# Nanobody design against archaeal ribosomal protein eL31

The target was the archaeal large ribosomal subunit protein eL31.

Target sequence: MERVYTVPLGRAWNAQGYRRSEKAMTLLKEFTKRHMKPTEIVIDTAVNEAIWARGIYKPPRKIRVKMTRDGEGVVTVTMAEGEG

Starting nanobody, numbered sequentially along the chain: EVQLVESGGGVVQPGGSLRLSCAASGFTGDINTMYWYRQAAGIERELIASITSGGSTYYVDSVKGRFTISRDNSENTMYLQMNSLRAEDTGLYYCTALELLGPLGGSLRFKDYWGQGTLVTVSS

A model of the two together, with the target as the first chain:
């Protein structure tokens, strides 16, 4: 099963500045848990790099990702192809 | 075997307090992030608070200032102190945890676990 989402990460900016990118990762994981009901979450390197690209203070306010769930419930989160 | 065991639920009057606990056991990896979710009747589960292993916390607006999440990393135990409880806080409270399985080829892998929930009833 495969879905593309624009994940809202703007609430991460409510955290203290040095924790914003960590908070954005937490929000991405929460979104994945809610929408895909995974047994495991695999966050691809490109997604991780996109969130941390401007350091710990400046995560993106949203991120467009593809979530692919396999037959065992493992959800892999990759950048959406439209990020070309 | 991995287990998340919630406790501390019960019946309280509006304005009262409860302290929920979640004991995590059987993990071989690092527990990266722990969460409290709640589910009221007829509503989907909603995140209410989270805490990372580094101590970073998150609260939804409806519980800010009333609920405090904390974590004892040495015991892999998470707590939720709930003060000034309201009838709208009634629901089934779930503990969840993401176990970091470590990098695999540069990707981050997390295994997601859910407890069975503990019931909180705020009588009106």
């Amino acid at each position: 099963m495969e879905r593309v989402y624009t994940v809202p990460l703007g609430r991460a900016w409510n955290a203290q500045g040095y924790r914003r990118s960590e908070k954005a990762m937490t929000l991405l994981k929460e979104f994945t848990k809610r929408h895909m009901k995974p047994t495991e979450i695999v966050i691809d390197t490109a997604v991780n790099e996109a969130i941390w690209a401007r350091g710990i203070y400046k995560p993106p306010r949203k991120i467009r990702v593809k979530m692919t769930r396999d037959g065992e419930g493992v959800v892999t989160v990759t950048m959406a192809e439209g990020e070309g | 075997e991995v287990q998340l065991v919630e406790s501390g639920g019960g019946v309280v009057q509006p304005g009262g307090s409860l302290r929920l606990s979640c004991a995590a056991s059987g993990f071989t990896g690092d527990i990266n992030t722990m969460y409290w979710y709640r589910q009221a009747a007829g509503i989907e589960r909603e995140l209410i608070a989270s805490i990372t292993s580094g101590g970073s916390t998150y609260y939804v607006d409806s519980v800010k200032g009333r609920f405090t999440i904390s974590r004892d990393n040495s015991e892999n135990t998470m707590y939720l102190q709930m003060n000034s409880l309201r009838a709208e806080d009634t629901g089934l409270y779930y503990c969840t945890a993401l176990e970091l399985l470590g990098p695999l080829g540069g990707s981050l892998r997390f295994k997601d676990y859910w407890g069975q929930g503990t019931l909180v009833t705020v009588s009106s």

All structures and binding outcomes here were predicted by computation, and none was measured.

## The CDR3 strand and the CDR2 face

With R109T installed in CDR3, the binder was predicted to be inferior to the starting design, which remained the template. R109 had formed a salt bridge with target E40 and rested against target V42. The variant could not be placed reliably on the target, perhaps because threonine has neither the charge nor the reach of arginine.

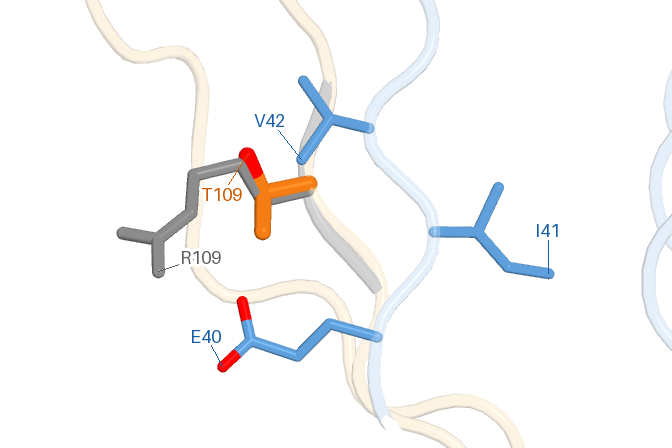
R109T beside target E40, I41 and V42, with the old side chain gray, the new one orange and target residues blue. Here and below, any dashes link polar atoms that lie close in one sampled model; the discussion ignores those that don't recur across predictions.

Our model estimated that G54Y+D112S diminished binding. Binder G54 had only grazed target R19, whereas D112 had made a salt bridge with target K33 and a backbone hydrogen bond with target T39. No dependable complex emerged. Losing the charge was a plausible cause, but the two replacements were not separated.

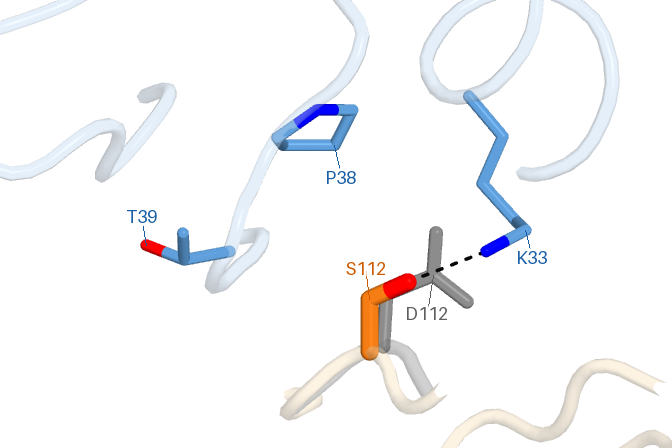
D112S with target K33, P38 and T39.

For Y58I in CDR2, the predicted effect on binding was favorable, and this variant became the template. Tyrosine had hydrogen-bonded to target R11 and leaned on K23; isoleucine instead packed against T26 and L27 of the target helix. Binder Y35 gained contact with target E30, while binder S56 lost its contact with R19. A compact hydrophobic side chain apparently fitted this helix better than a long aromatic one.

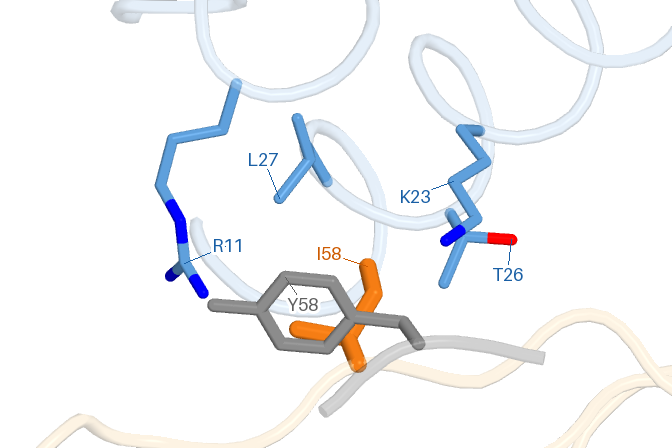
Y58I among target R11, K23, T26 and L27.

With D112E installed, the binder was expected to be far inferior to the new template. Aspartate had engaged target K33 through its side chain and T39 through its backbone. Glutamate kept the charge, yet the variant's placement was uncertain, suggesting that charge alone was not enough here.

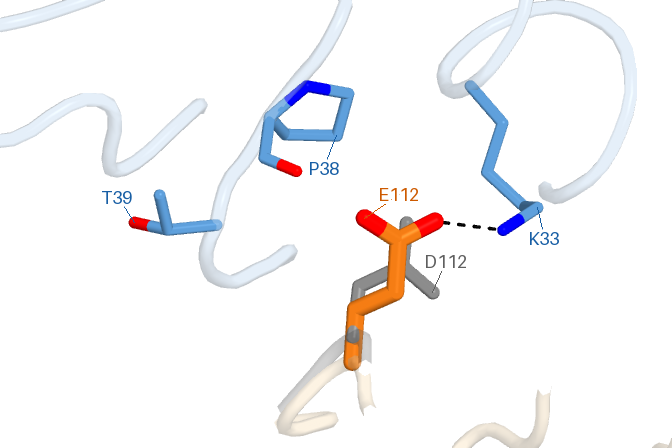
D112E near target K33, P38 and T39.

Our model estimated that S56I+S107R boosted binding, and both replacements joined the template. In CDR2, S56 had touched target E22, while isoleucine spread across R19, E22 and K23, probably using the nonpolar stems of those charged residues. In CDR3, position 107 traded a backbone hydrogen bond to target T45 for packing against V42 and the acidic D44, a natural neighbor for arginine. Binder S50 and I58 gained contacts with target E30, and binder T52 with target T26, although D112 lost its packing against target K33. Neither replacement could be credited alone.

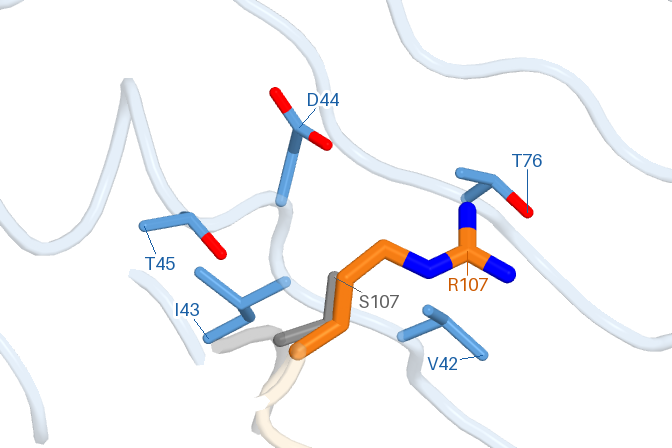
S107R alongside target V42, I43, D44, T45 and T76.

The computed effect of R109G was strongly unfavorable for binding. Glycine removed the side chain that had paired with target E40 and covered V42, and no trustworthy arrangement was found. Added flexibility may also have loosened the neighboring backbone pairing with the target strand.

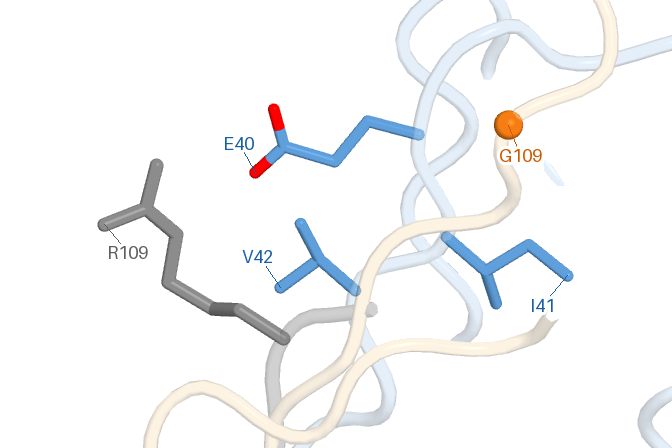
R109G laid onto the template's pose, with target E40, I41 and V42.

## CDR2 along the target's helical surface

With T52I installed, the binder was predicted to be inferior. Threonine had hydrogen-bonded to target E22 and packed against T26. Isoleucine touched both but had no hydroxyl to offer, and binder L98 lost contact with target I41. Extra hydrophobic surface seemingly did not repay the missing polar bond.

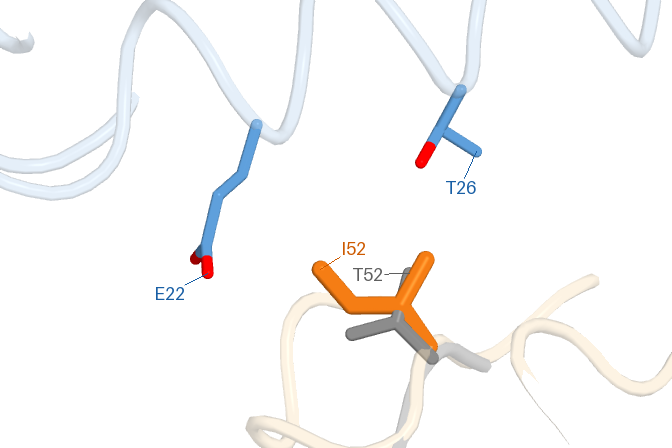
T52I with target E22 and T26.

Our model estimated that the reversion I58Y sharply diminished binding. In this template, isoleucine lay against target K23, T26, L27 and E30, whereas the restored tyrosine held no consistent contact. This supported the inference that the smaller aliphatic side chain suited the helix.

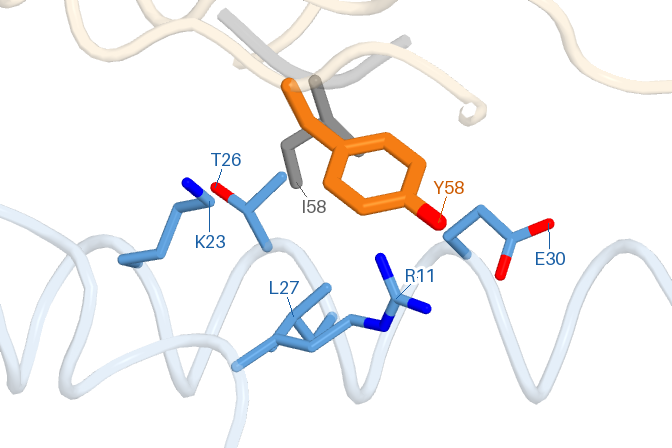
I58Y with target R11, K23, T26, L27 and E30.

For I56D+R109Y, the predicted effect on binding was unfavorable. D56 formed a salt bridge with target R19 and still touched K23, but put a negative charge near target E22, which lost its hydrogen bond from binder T52. Y109 kept the packing on target V42 without the salt bridge to E40. Either electrostatic change could have contributed.

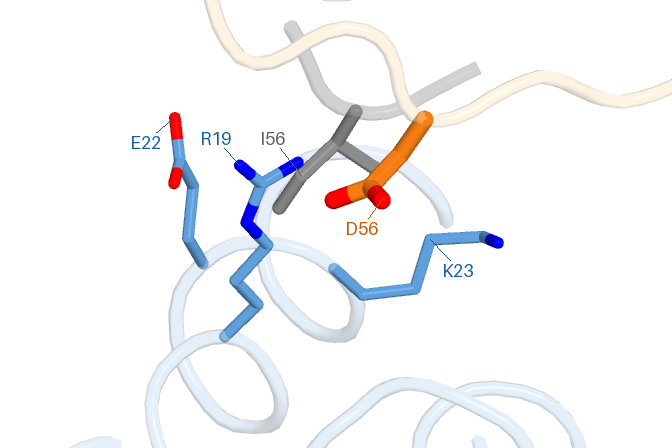
I56D beside target R19, E22 and K23.

With T52L+R109E installed, the binder was expected to be far inferior, and its position on the target was unresolved. Leucine could not supply threonine's hydrogen bond to target E22, and glutamate put an acid where arginine had paired with target E40. Both were plausible liabilities, with their shares unknown.

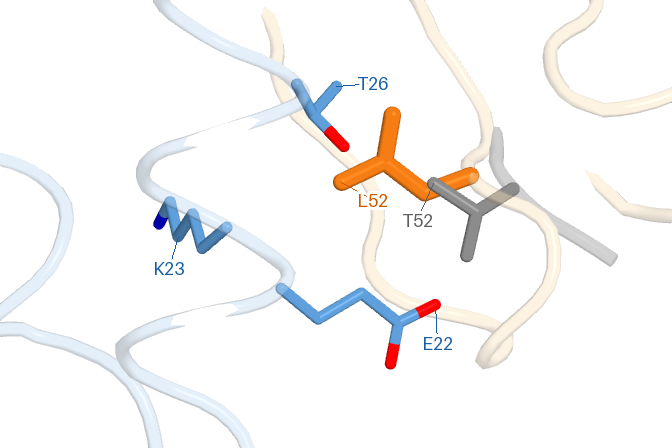
T52L laid onto the template's pose, with target E22, K23 and T26.

Our model estimated that I56E diminished binding, even though glutamate formed salt bridges with target R19 and K23. Isoleucine's packing against target E22 disappeared, binder S50 and I58 lost contacts with target E30, and binder R45 approached the similarly charged target K37. Gains elsewhere included a backbone hydrogen bond from binder T57 to target K23. The new ion pairs apparently came at the expense of the wider fit.

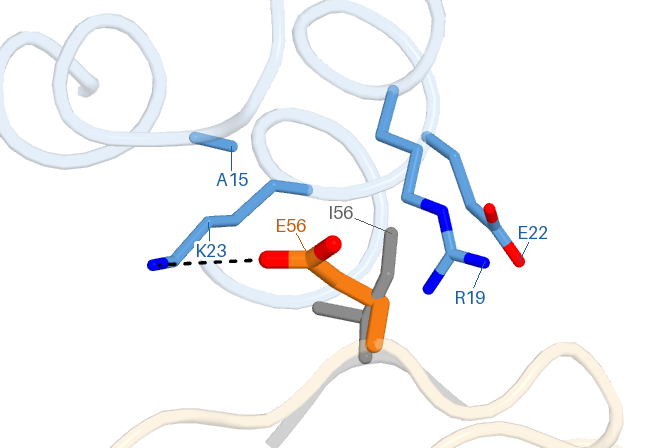
I56E among target A15, R19, E22 and K23.

The computed effect of I56R+R107H was strongly unfavorable for binding, with no reliable complex to inspect. Arginine at 56 might have been repelled by target R19 and K23, against which isoleucine had packed. Histidine, shorter and mostly neutral, might have served target V42 and D44 less well than R107 had.

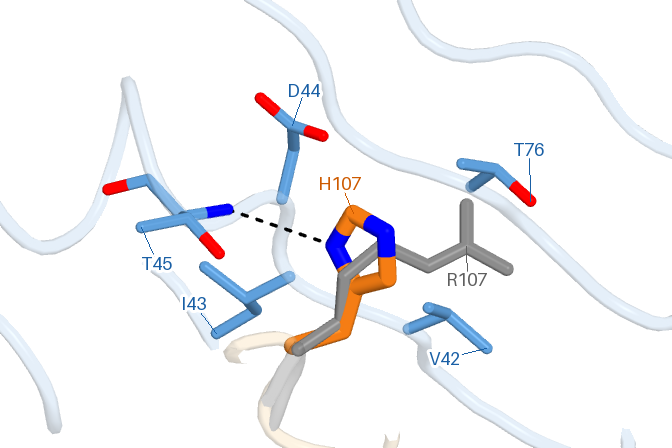
R107H alongside target V42, I43, D44, T45 and T76.

## Backbone pairing in CDR3

With D112E installed, this time on the template carrying I56 and R107, the binder was predicted to be inferior. Both acids made a salt bridge with target K33, and both packed against and backbone-bonded to T39. The contacts did not explain the decline, but aspartate was preferred in both backgrounds.

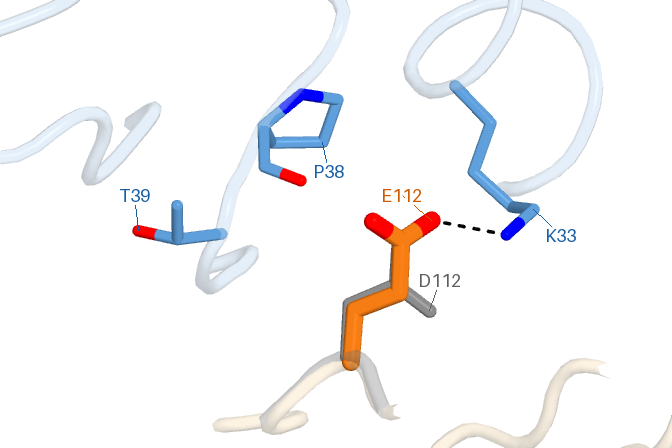
D112E beside target K33, P38 and T39.

Our model estimated that L108G greatly diminished binding, leaving the variant without a convincing placement. L108 had shared a backbone hydrogen bond with target I43. Glycine can make that bond in principle, so leucine's value may have lain in keeping the loop extended and ready to pair.

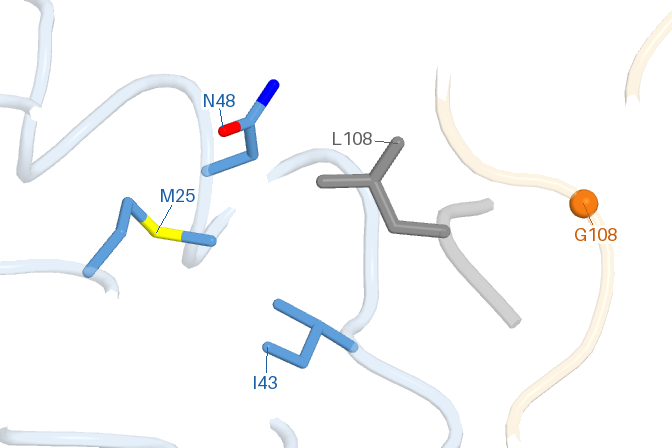
L108G laid onto the template's pose, with target M25, I43 and N48.

## CDR1 and the length of CDR2

For T33Y+S50Y, the predicted effect on binding was strongly unfavorable. Y33 retained threonine's hydrogen bond to target K29 and added packing there, while Y50 exchanged serine's bond to target E30 for contact with T26. Binder D112 and W114 gained packing on target K33, but binder N32, Y35 and T52 lost contacts with K29, K33 and T26, respectively. The two rings together may have crowded a surface suited to small polar residues.

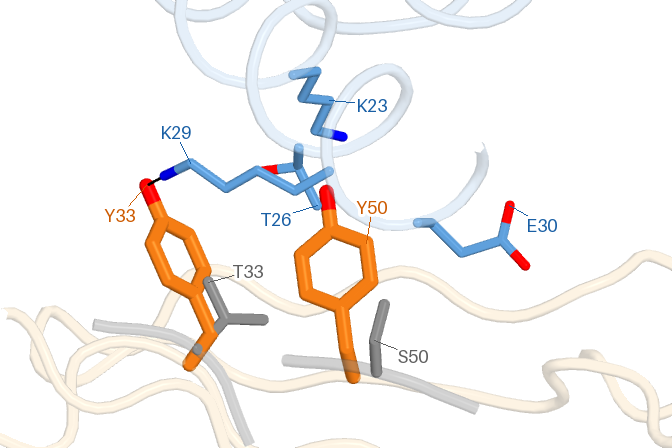
T33Y+S50Y with target K23, T26, K29 and E30.

With S50P+G55K installed, the binder was expected to be far inferior, and no bound arrangement could be trusted. Proline removed the hydroxyl that had bonded to target E30 and may have distorted the binder's strand. Lysine added a positive charge where glycine had brushed target R19. Either could have been responsible.

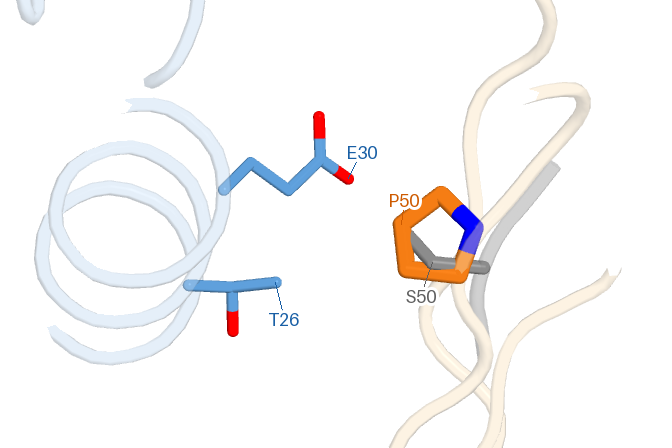
S50P laid onto the template's pose, with target T26 and E30.

Our model estimated that I58Y+Y59W sharply diminished binding. Y58 recovered its original hydrogen bond to target R11 and touched K23, but gave up isoleucine's contacts with T26, L27 and E30. Y59 had scarcely reached target R11, and tryptophan found no lasting partner. Since I58Y had fared badly alone, the decline said little about Y59W.

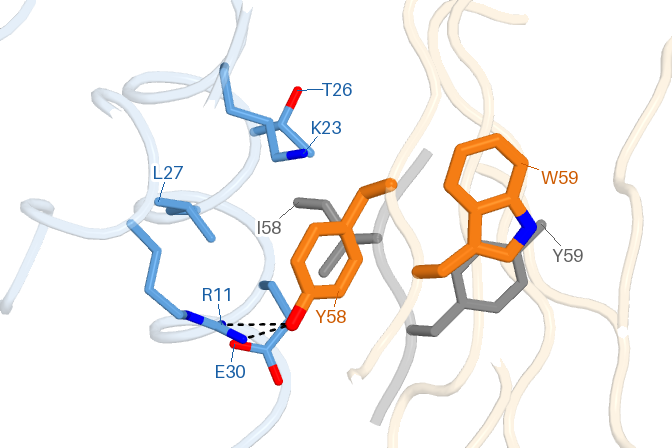
I58Y+Y59W with target R11, K23, T26, L27 and E30.

The computed effect of N32F in CDR1 was strongly unfavorable for binding. Asparagine had hydrogen-bonded to target K29, which a phenyl ring cannot do in the same way. The variant's placement was unclear, so the lost bond and the added bulk both remained possible causes.

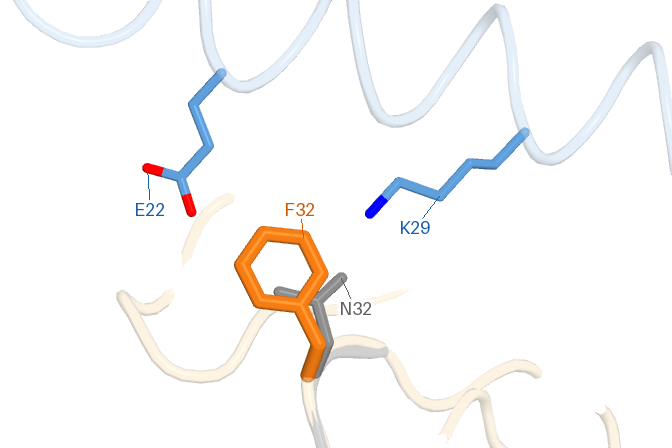
N32F near target E22 and K29.

With G55P installed in CDR2, the binder was predicted to be superior, and the replacement was kept. Proline, like glycine, only skimmed target R19, while binder framework residue L47 gained packing against target R34. Local contacts did not explain the improvement; proline may have stiffened the loop next to I56.

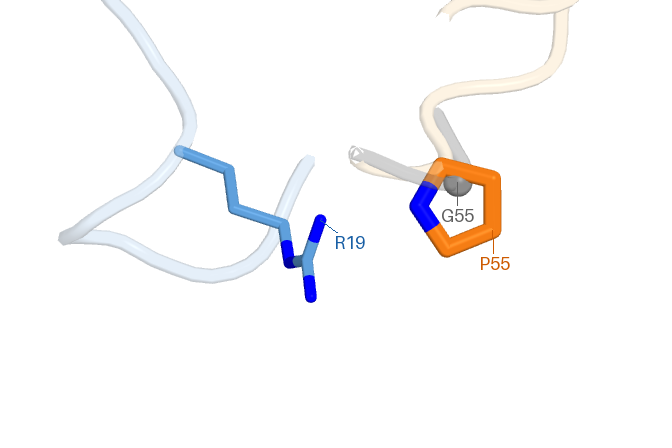
G55P beside target R19.

## The whole interface

The best design carried G55P+S56I+Y58I+S107R. It was predicted to bind far better than the starting nanobody, with moderate confidence in the modelled interface.

Final sequence: EVQLVESGGGVVQPGGSLRLSCAASGFTGDINTMYWYRQAAGIERELIASITSGPITIYVDSVKGRFTISRDNSENTMYLQMNSLRAEDTGLYYCTALELLGPLGGRLRFKDYWGQGTLVTVSS

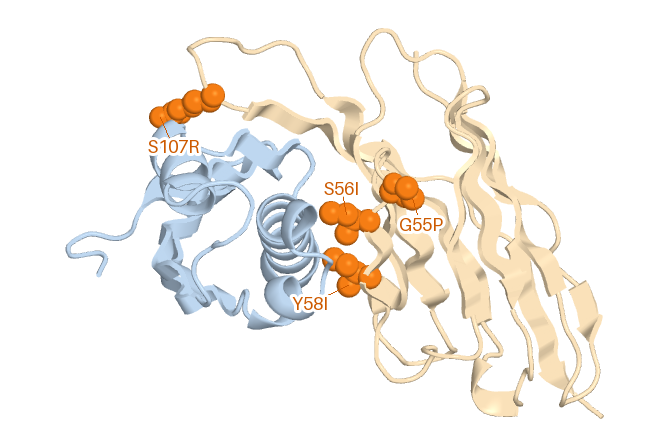
The final complex, with the target pale blue, the binder pale orange and side chains that differ from the start as orange spheres.

On the target's helical surface, the predictions favored compact hydrophobic side chains: binder I58 against target K23, T26, L27 and E30, and I56 across R19, E22 and K23, with proline beside it at 55. Around these they favored small polar residues, with binder N32 and T33 bonding to target K29, S50 bonding to E30, and T52 resting on T26. The evidence for positions 33 and 50 came only from paired replacements.

Along the target strand and its flanks, the predictions favored a CDR3 whose backbone at G106, L108, F110 and D112 bonded to target T45, I43, I41 and T39, respectively. Complementary charges accompanied that pairing: binder R109 with target E40, the short acid D112 with target K33, and R107, never varied alone, with target D44.

The predictions disfavored tyrosine at 58, charge at 56, large hydrophobic residues at 32 or 52, glycine at 108, and every tested departure from R109 or D112. Although the target surface was rich in charges, extra salt bridges were not enough to improve predicted binding when they displaced hydrophobic packing.